The target is a cystatin domain-containing protein from a flowering plant (Mesangiospermae). The site considered here spans a helix, the loop that follows it, and several neighbouring strands.

Target sequence: MLITLTTLITLLSILSTQSCGRVLVGGKMEISEVKTNMQVQELGKFSVEEYNKGIIMRLNGGDGEEELKFVEVMKAQYQVVAGLKYYLEISAMQNGIHKVFNSIVVVKPWLHSKNLLNFGPLSSNFE

The binder is an antibody Fv, and its starting sequences are: VH: QVELVQSGAEVKKPGESLKISCKGSGYTFTSYVIGWVRQAPGKGLEWMGEIYLGKSVIEYSPSFQGQVTISADKSISTAYLQWSSLKASDTAMYYCARRRGTYTPFQYWGQGTLVTVSS VL: DIALTQPASVSGSPGQSITISCTGTSSDDELGNYVSWYQQHPGKAPKLMIYEVSNRPSGVSNRFSGSKSGNTASLTISGLQAEDEADYYCSSFDFSIYARVFGGGTKLTVL

Nothing here has been tested in an assay: the structures and all effects on binding are a model's predictions. Binder residues carry H: for the heavy chain or L: for the light chain, and residues without a prefix belong to the target. Numbering is sequential along each chain and follows no antibody scheme. Each step makes an edit to the best design so far, called the reference, and is compared with it.

Problem: The model cannot place the starting antibody on the target with confidence. What does L:Y98→R, in CDR-L3, do?

Solution: Predicted affinity rises sharply, and the edited design becomes the reference. There is now a defined pose, in which L:R98 hydrogen-bonds to the backbone of E50 and lies against K53, both in the target helix. Arginine's long stem and hydrogen-donating tip probably suit a spot where it can run alongside a lysine and reach a backbone carbonyl.

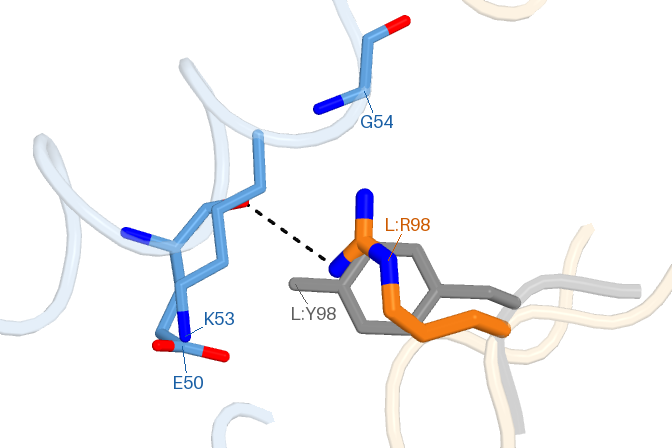
L:Y98→R is shown with the old side chain in gray, the new one in orange, and target residues E50, K53 and G54 in blue. Each close-up shows one of several predicted models, with close polar atoms joined by dashes; the discussion ignores those that don't recur across predictions.

Problem: How does H:Y103→Q, which trades an aromatic ring for an amide in CDR-H3, fare?

Solution: It scores far below the reference. H:Y103 rests against Y51 and G54 and hydrogen-bonds to their backbone, whereas the glutamine variant cannot be placed reliably. Glutamine can form hydrogen bonds too, so polarity alone seems insufficient without tyrosine's shape and reach.

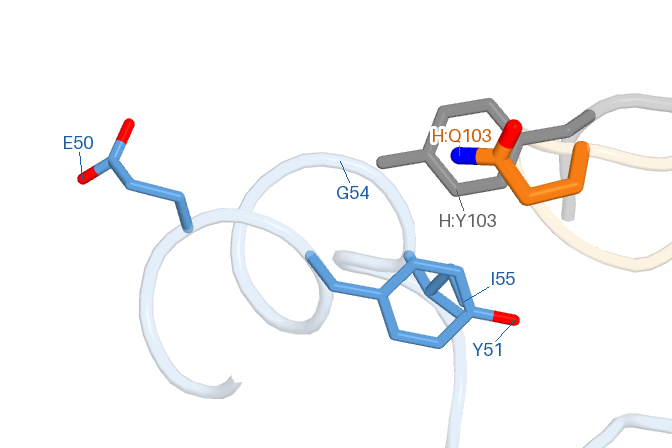
H:Y103→Q is shown with target residues E50, Y51, G54 and I55.

Problem: What follows from L:L31→W, a larger side chain in CDR-L1?

Solution: Predicted affinity falls steeply, and leucine stays. L:L31 only grazes N118. With tryptophan the pose shifts: the backbones of L:W31 and L:D29 hydrogen-bond to N118, and L:D29 forms a salt bridge with K28. Meanwhile the heavy chain loses the hydrogen bonds from H:Y52 to the M57 backbone, H:T102 to E65, and H:Y103 to the G54 backbone. Those losses appear to outweigh the local gains.

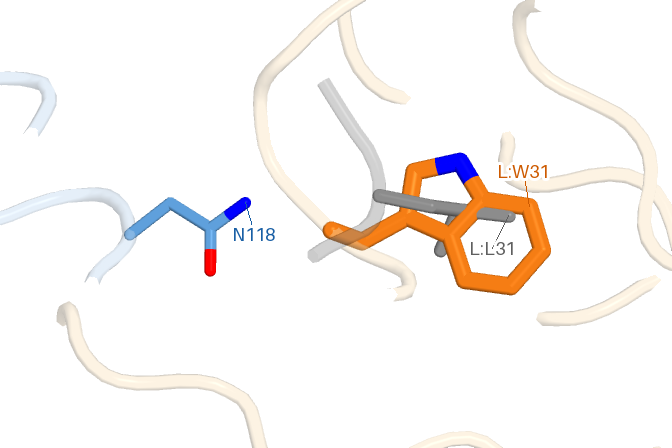
L:L31→W is shown beside target residue N118.

Problem: What is the effect of H:T102→L, which makes a small polar residue in CDR-H3 hydrophobic?

Solution: The edit is expected to reduce affinity greatly and is dropped. Threonine contacts Y51 and I55 while hydrogen-bonding to E65. With leucine, the model finds no convincing arrangement of the complex. Leucine is bulkier and has no hydroxyl, which may fit poorly where hydrophobic residues sit next to a carboxylate.

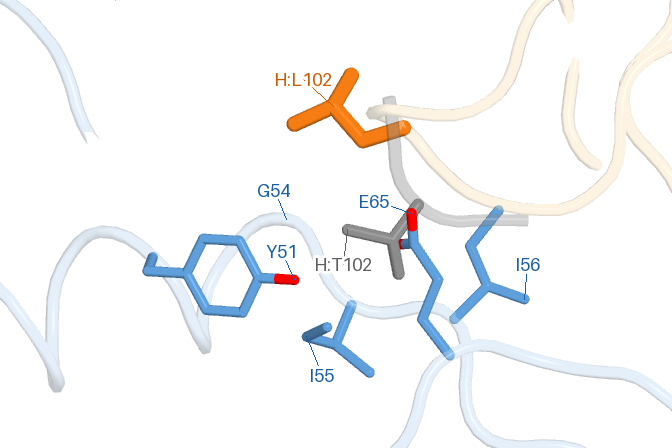
H:T102→L is shown among target residues Y51, I55, I56 and E65.

Problem: Does reversing a charge in CDR-L1 with L:E30→R matter?

Solution: Predicted affinity is about unchanged, so the reference keeps glutamate. L:E30 touches I104 and hydrogen-bonds through its own backbone to N118, while arginine lies against L117 instead. Neither forms a salt bridge in these poses, which may be why the charge makes so little difference.

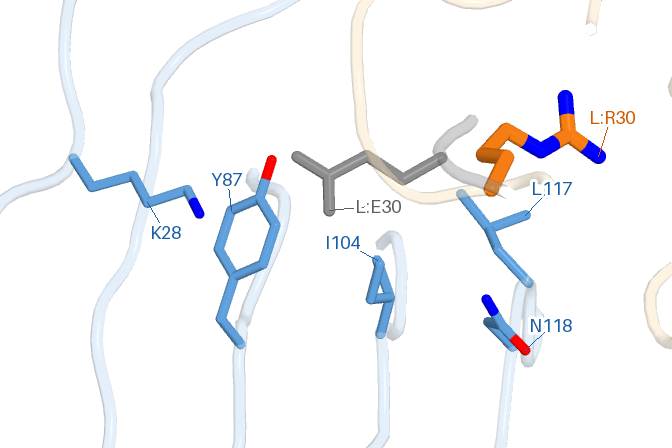
L:E30→R is shown with target residues I104, L117 and N118.

Problem: What happens when H:G101→W puts the largest side chain in place of a CDR-H3 glycine?

Solution: The variant scores far below the reference. Glycine has no lasting contact with the target, whereas tryptophan meets Y51, I55 and E65, and H:T102 gains contact with G54. These added contacts do not explain the drop. One possibility is that the loop needs glycine's flexibility or small size.

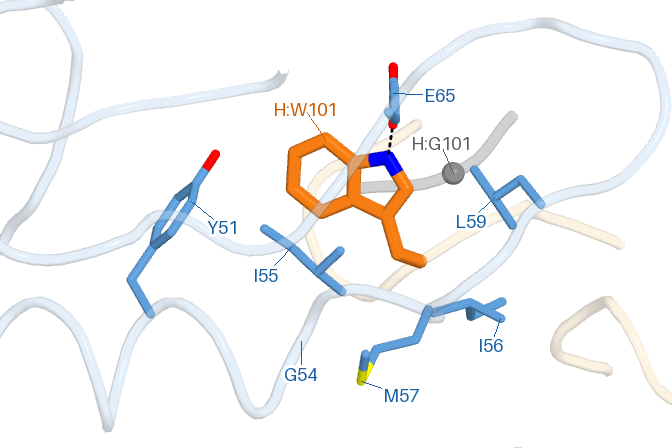
H:G101→W is shown with target residues including Y51, G54, I55 and E65.

Problem: How does the branched aliphatic side chain of H:Y103→I compare in CDR-H3?

Solution: A large fall in predicted affinity leaves the reference as it is. Isoleucine still contacts Y51, but gives up the contact with G54 and tyrosine's hydrogen bonds to the helix backbone. H:T102 also loses its hold on Y51 and E65, and L:E30 leaves I104. A new hydrogen bond from L:Y34 to the F119 backbone apparently cannot compensate.

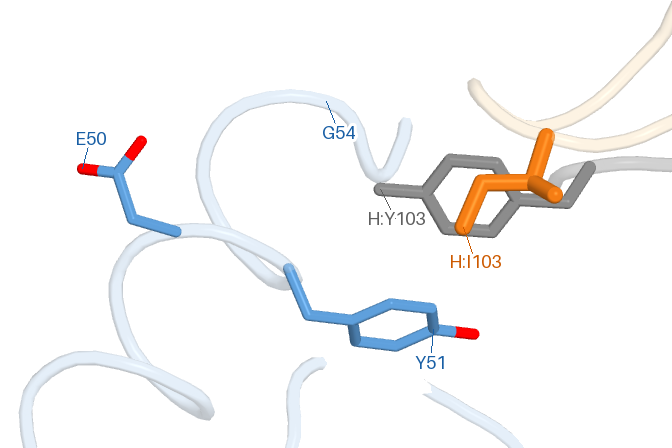
H:Y103→I is shown near target residues E50, Y51 and G54.

Problem: What does L:R98→N, a shorter and neutral polar residue in CDR-L3, change?

Solution: Predicted affinity falls a long way, and arginine is retained. The pose in which L:R98 bonds to the E50 backbone and leans on K53 gives way to an uncertain placement. Asparagine can donate hydrogen bonds, but it may lack the length or charge needed here.

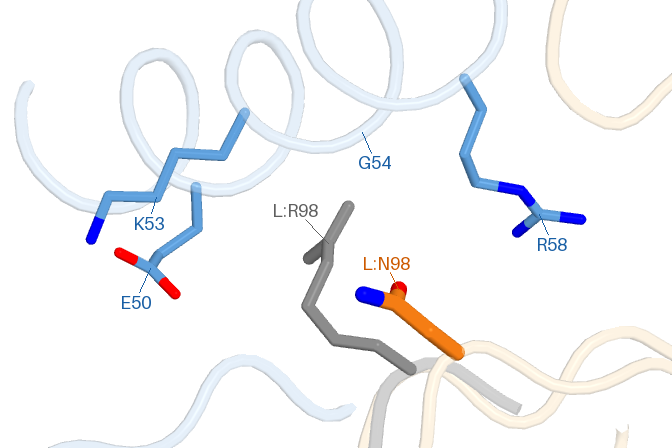
L:R98→N is shown with target residues E50, K53, G54 and R58.

Problem: What comes of H:Y103→M, which puts a flexible hydrophobic chain in CDR-H3?

Solution: This edit is expected to reduce affinity substantially and is not kept. Methionine merely brushes Y51 and makes none of tyrosine's bonds to the helix backbone. The hydrogen bonds from H:T102 to E65 and from L:Y34 to Y51 disappear, as does the contact of L:F95 with Y51, although L:Y34 now touches G120. This suggests that H:Y103 also helps seat its neighbours.

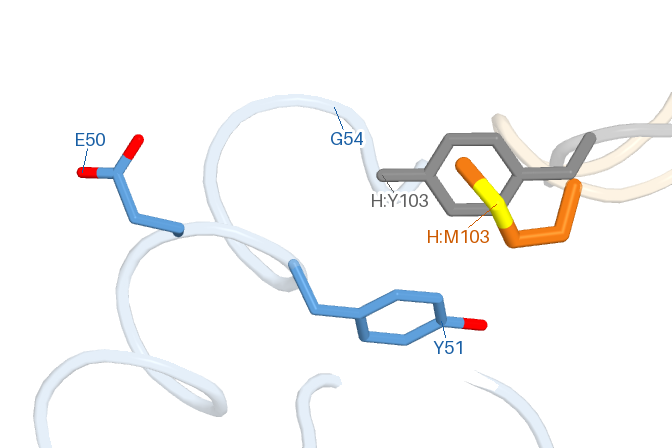
H:Y103→M is shown alongside target residues E50, Y51 and G54.

Problem: How does the design respond to L:Y34→R, an exchange of aromatic for basic in CDR-L1?

Solution: It scores above the reference and takes its place, carrying both L:R34 and L:R98 forward. The tyrosine hydrogen-bonds to Y51 in the helix, while the arginine bonds to the backbone of F119 in a strand. A long, flexible donor may reach that carbonyl with favorable geometry, securing the light chain beside the helix.

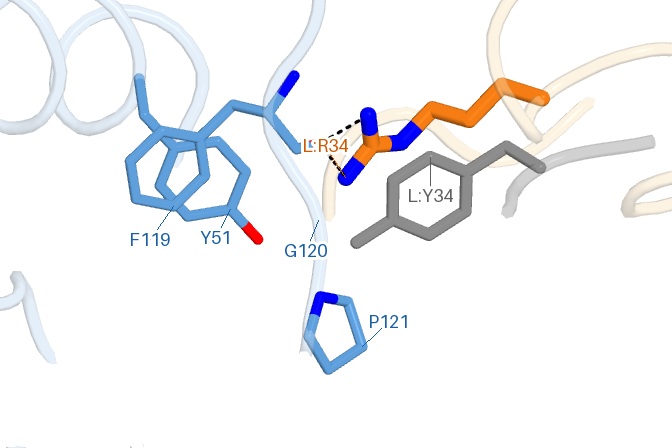
L:Y34→R is shown with target residues Y51, F119, G120 and P121.

Problem: Does moving a side-chain branch with L:L31→I, in CDR-L1, make a difference?

Solution: The variant scores about level with the reference, which keeps leucine. L:L31 has only a glancing contact with N118, and isoleucine makes no persistent contact. A swap of similar size at the rim of the interface seems to leave little to gain or lose.

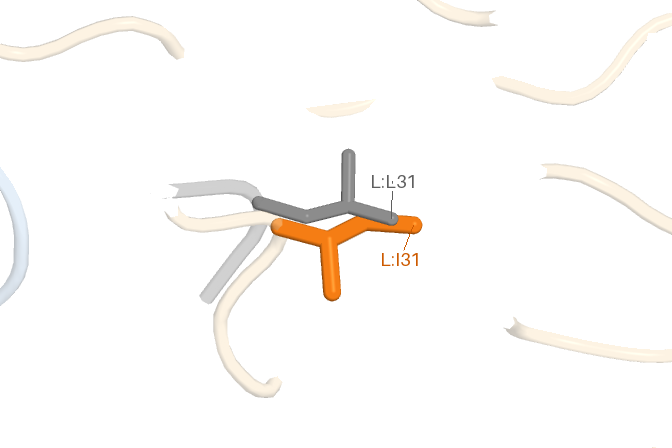
L:L31→I is shown with no target residue near enough to be drawn.

Problem: What results from H:T102→N, which replaces a hydroxyl side chain with an amide in CDR-H3?

Solution: Predicted affinity falls markedly, so threonine remains. In the current reference it contacts Y51 and I55 and hydrogen-bonds to E65 and the I56 backbone. Asparagine preserves the I55 contact and the I56 bond, but loses Y51 and touches E65 without bonding to it. L:S96 also parts from N115. Together with the leucine result, this points to a need for threonine's compact pairing of methyl and hydroxyl.

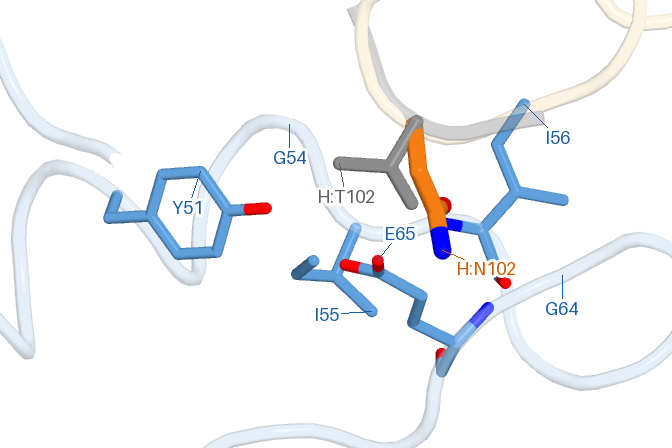
H:T102→N is shown among target residues Y51, I55, I56 and E65.

Problem: What does a positive charge do in CDR-H3 when introduced by H:Y103→K?

Solution: The design scores far below the reference and is set aside. Where tyrosine fits against Y51 and G54, lysine yields no dependable pose. Its amine can donate hydrogen bonds, but a flexible, charged chain is probably a poor substitute for a flat ring on this helix.

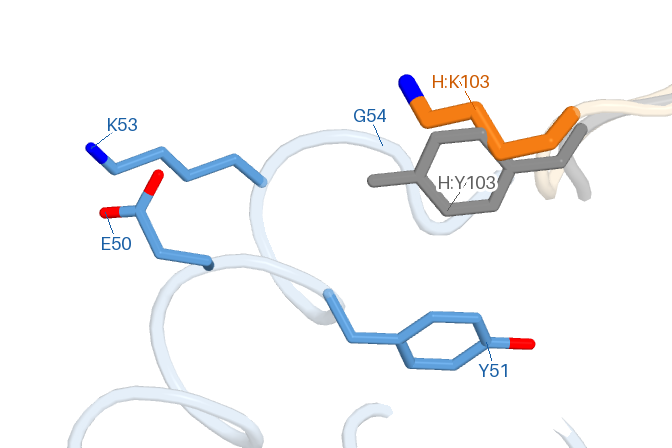
H:Y103→K is shown laid onto the earlier design's pose, with target residues E50, Y51, K53 and G54.

Problem: What is the consequence of removing a hydroxyl from CDR-H2 with H:Y52→F?

Solution: Predicted affinity holds roughly steady, and the reference stands. Phenylalanine keeps the ring's contact with I56 but loses the hydrogen bond to the M57 backbone. Elsewhere, L:R98 gains a salt bridge with E50. Either the lost bond contributes little or the new bridge offsets it, and this step cannot separate the two.

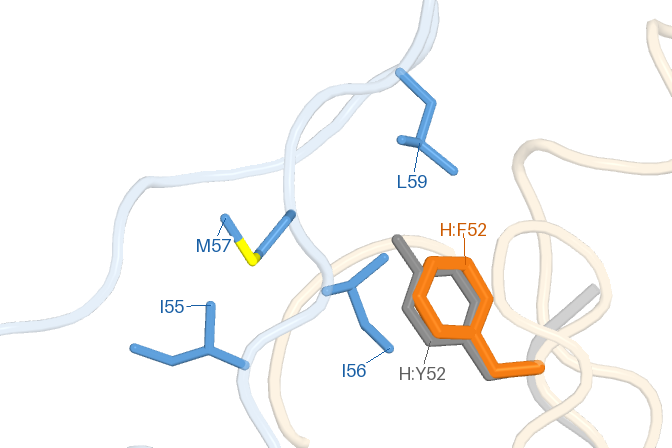
H:Y52→F is shown with target residues I55, I56, M57 and L59.

Problem: How does L:D28→T, which takes a negative charge out of CDR-L1, turn out?

Solution: It is expected to leave affinity much the same, and aspartate stays. The salt bridge between L:D28 and K108 is replaced by a hydrogen bond from the threonine's backbone to K85. Salt bridges exposed to water often contribute modestly, so this may be an even trade.

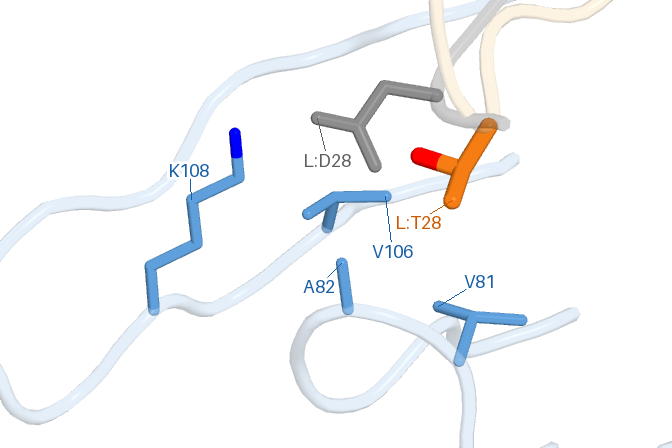
L:D28→T is shown near target residues V81, A82, V106 and K108.

Problem: What happens with L:R98→T, a small branched residue in CDR-L3?

Solution: Predicted affinity falls heavily, and the edit is discarded. Without arginine's contacts to E50 and K53, the model again fails to settle on a pose. Tyrosine, asparagine and threonine all share that result, which suggests that this position needs arginine's particular mix of reach, charge and hydrogen bonding.

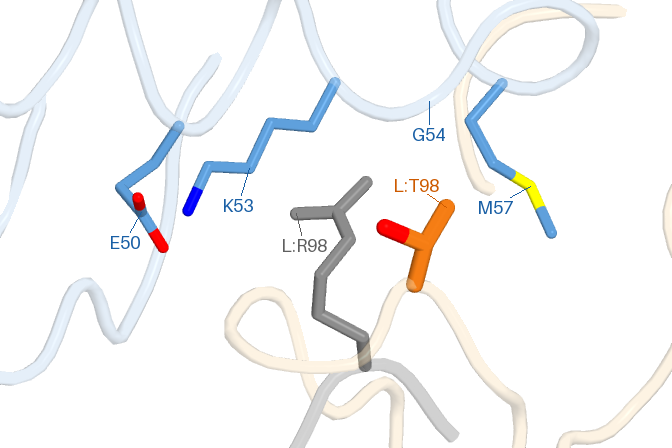
L:R98→T is shown with target residues E50, K53, G54 and M57.

Problem: How does H:Y103→F, which keeps the CDR-H3 ring and removes its hydroxyl, compare?

Solution: It scores far below the reference, so tyrosine is kept. H:Y103 both covers Y51 and G54 and bonds to their backbone, but the phenylalanine variant has no trustworthy placement. Since only the hydroxyl differs, its hydrogen bonding is probably central here, in contrast to the hydroxyl of H:Y52.

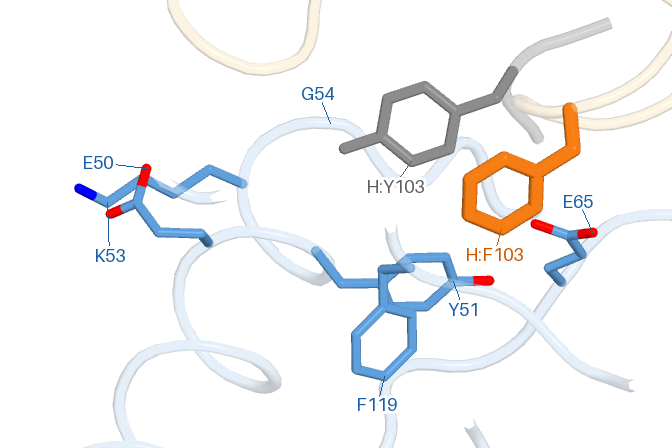
H:Y103→F is shown with target residues including E50, Y51, K53 and G54.

The best design overall carries L:Y34→R/L:Y98→R. It scores far above the starting antibody, and its interface is predicted with confidence.

Final sequences: VH: QVELVQSGAEVKKPGESLKISCKGSGYTFTSYVIGWVRQAPGKGLEWMGEIYLGKSVIEYSPSFQGQVTISADKSISTAYLQWSSLKASDTAMYYCARRRGTYTPFQYWGQGTLVTVSS VL: DIALTQPASVSGSPGQSITISCTGTSSDDELGNRVSWYQQHPGKAPKLMIYEVSNRPSGVSNRFSGSKSGNTASLTISGLQAEDEADYYCSSFDFSIRARVFGGGTKLTVL

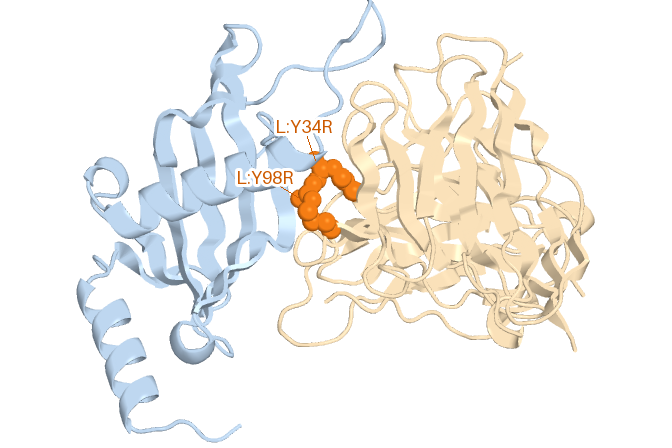
The whole final complex is shown with the target in pale blue, the binder in pale orange, and the side chains changed by L:Y34→R/L:Y98→R as orange spheres.

What, then, does this target want from a binder? The predictions favor side chains that hydrogen-bond to its backbone, especially while lying against the helix. They favor arginine at L:98, reaching E50 and K53, and tyrosine at H:103, fitting Y51 and G54. Threonine at H:102 combines contact with Y51 and I55 with bonds to I56 and E65. On the neighbouring strand, arginine at L:34 reaches the F119 backbone and is expected to enhance affinity further.

Other residues surround this core in the model. H:V33 and H:Y52 meet I56, H:K55 lies on M57, and H:R100 forms a salt bridge with D63. L:F95 contacts Y51, L116 and N118, and L:S96 touches N115. Of these, only H:Y52 is varied, and phenylalanine serves about as well. L:D28 and L:E30 pair with K108 and K85 in the final complex, yet each tolerates the replacement tried, although the L:E30 edit comes before its salt bridge appears.

The predictions argue against shortening L:R98, against larger residues at H:102, and against replacing H:Y103, even with phenylalanine. They also disfavor tryptophan at H:101 or L:31, where new contacts come with much lower predicted affinity. They favor keeping glycine at H:101 and a modest aliphatic side chain at L:31, with the hydrogen bonds to the helix and its following loop left intact.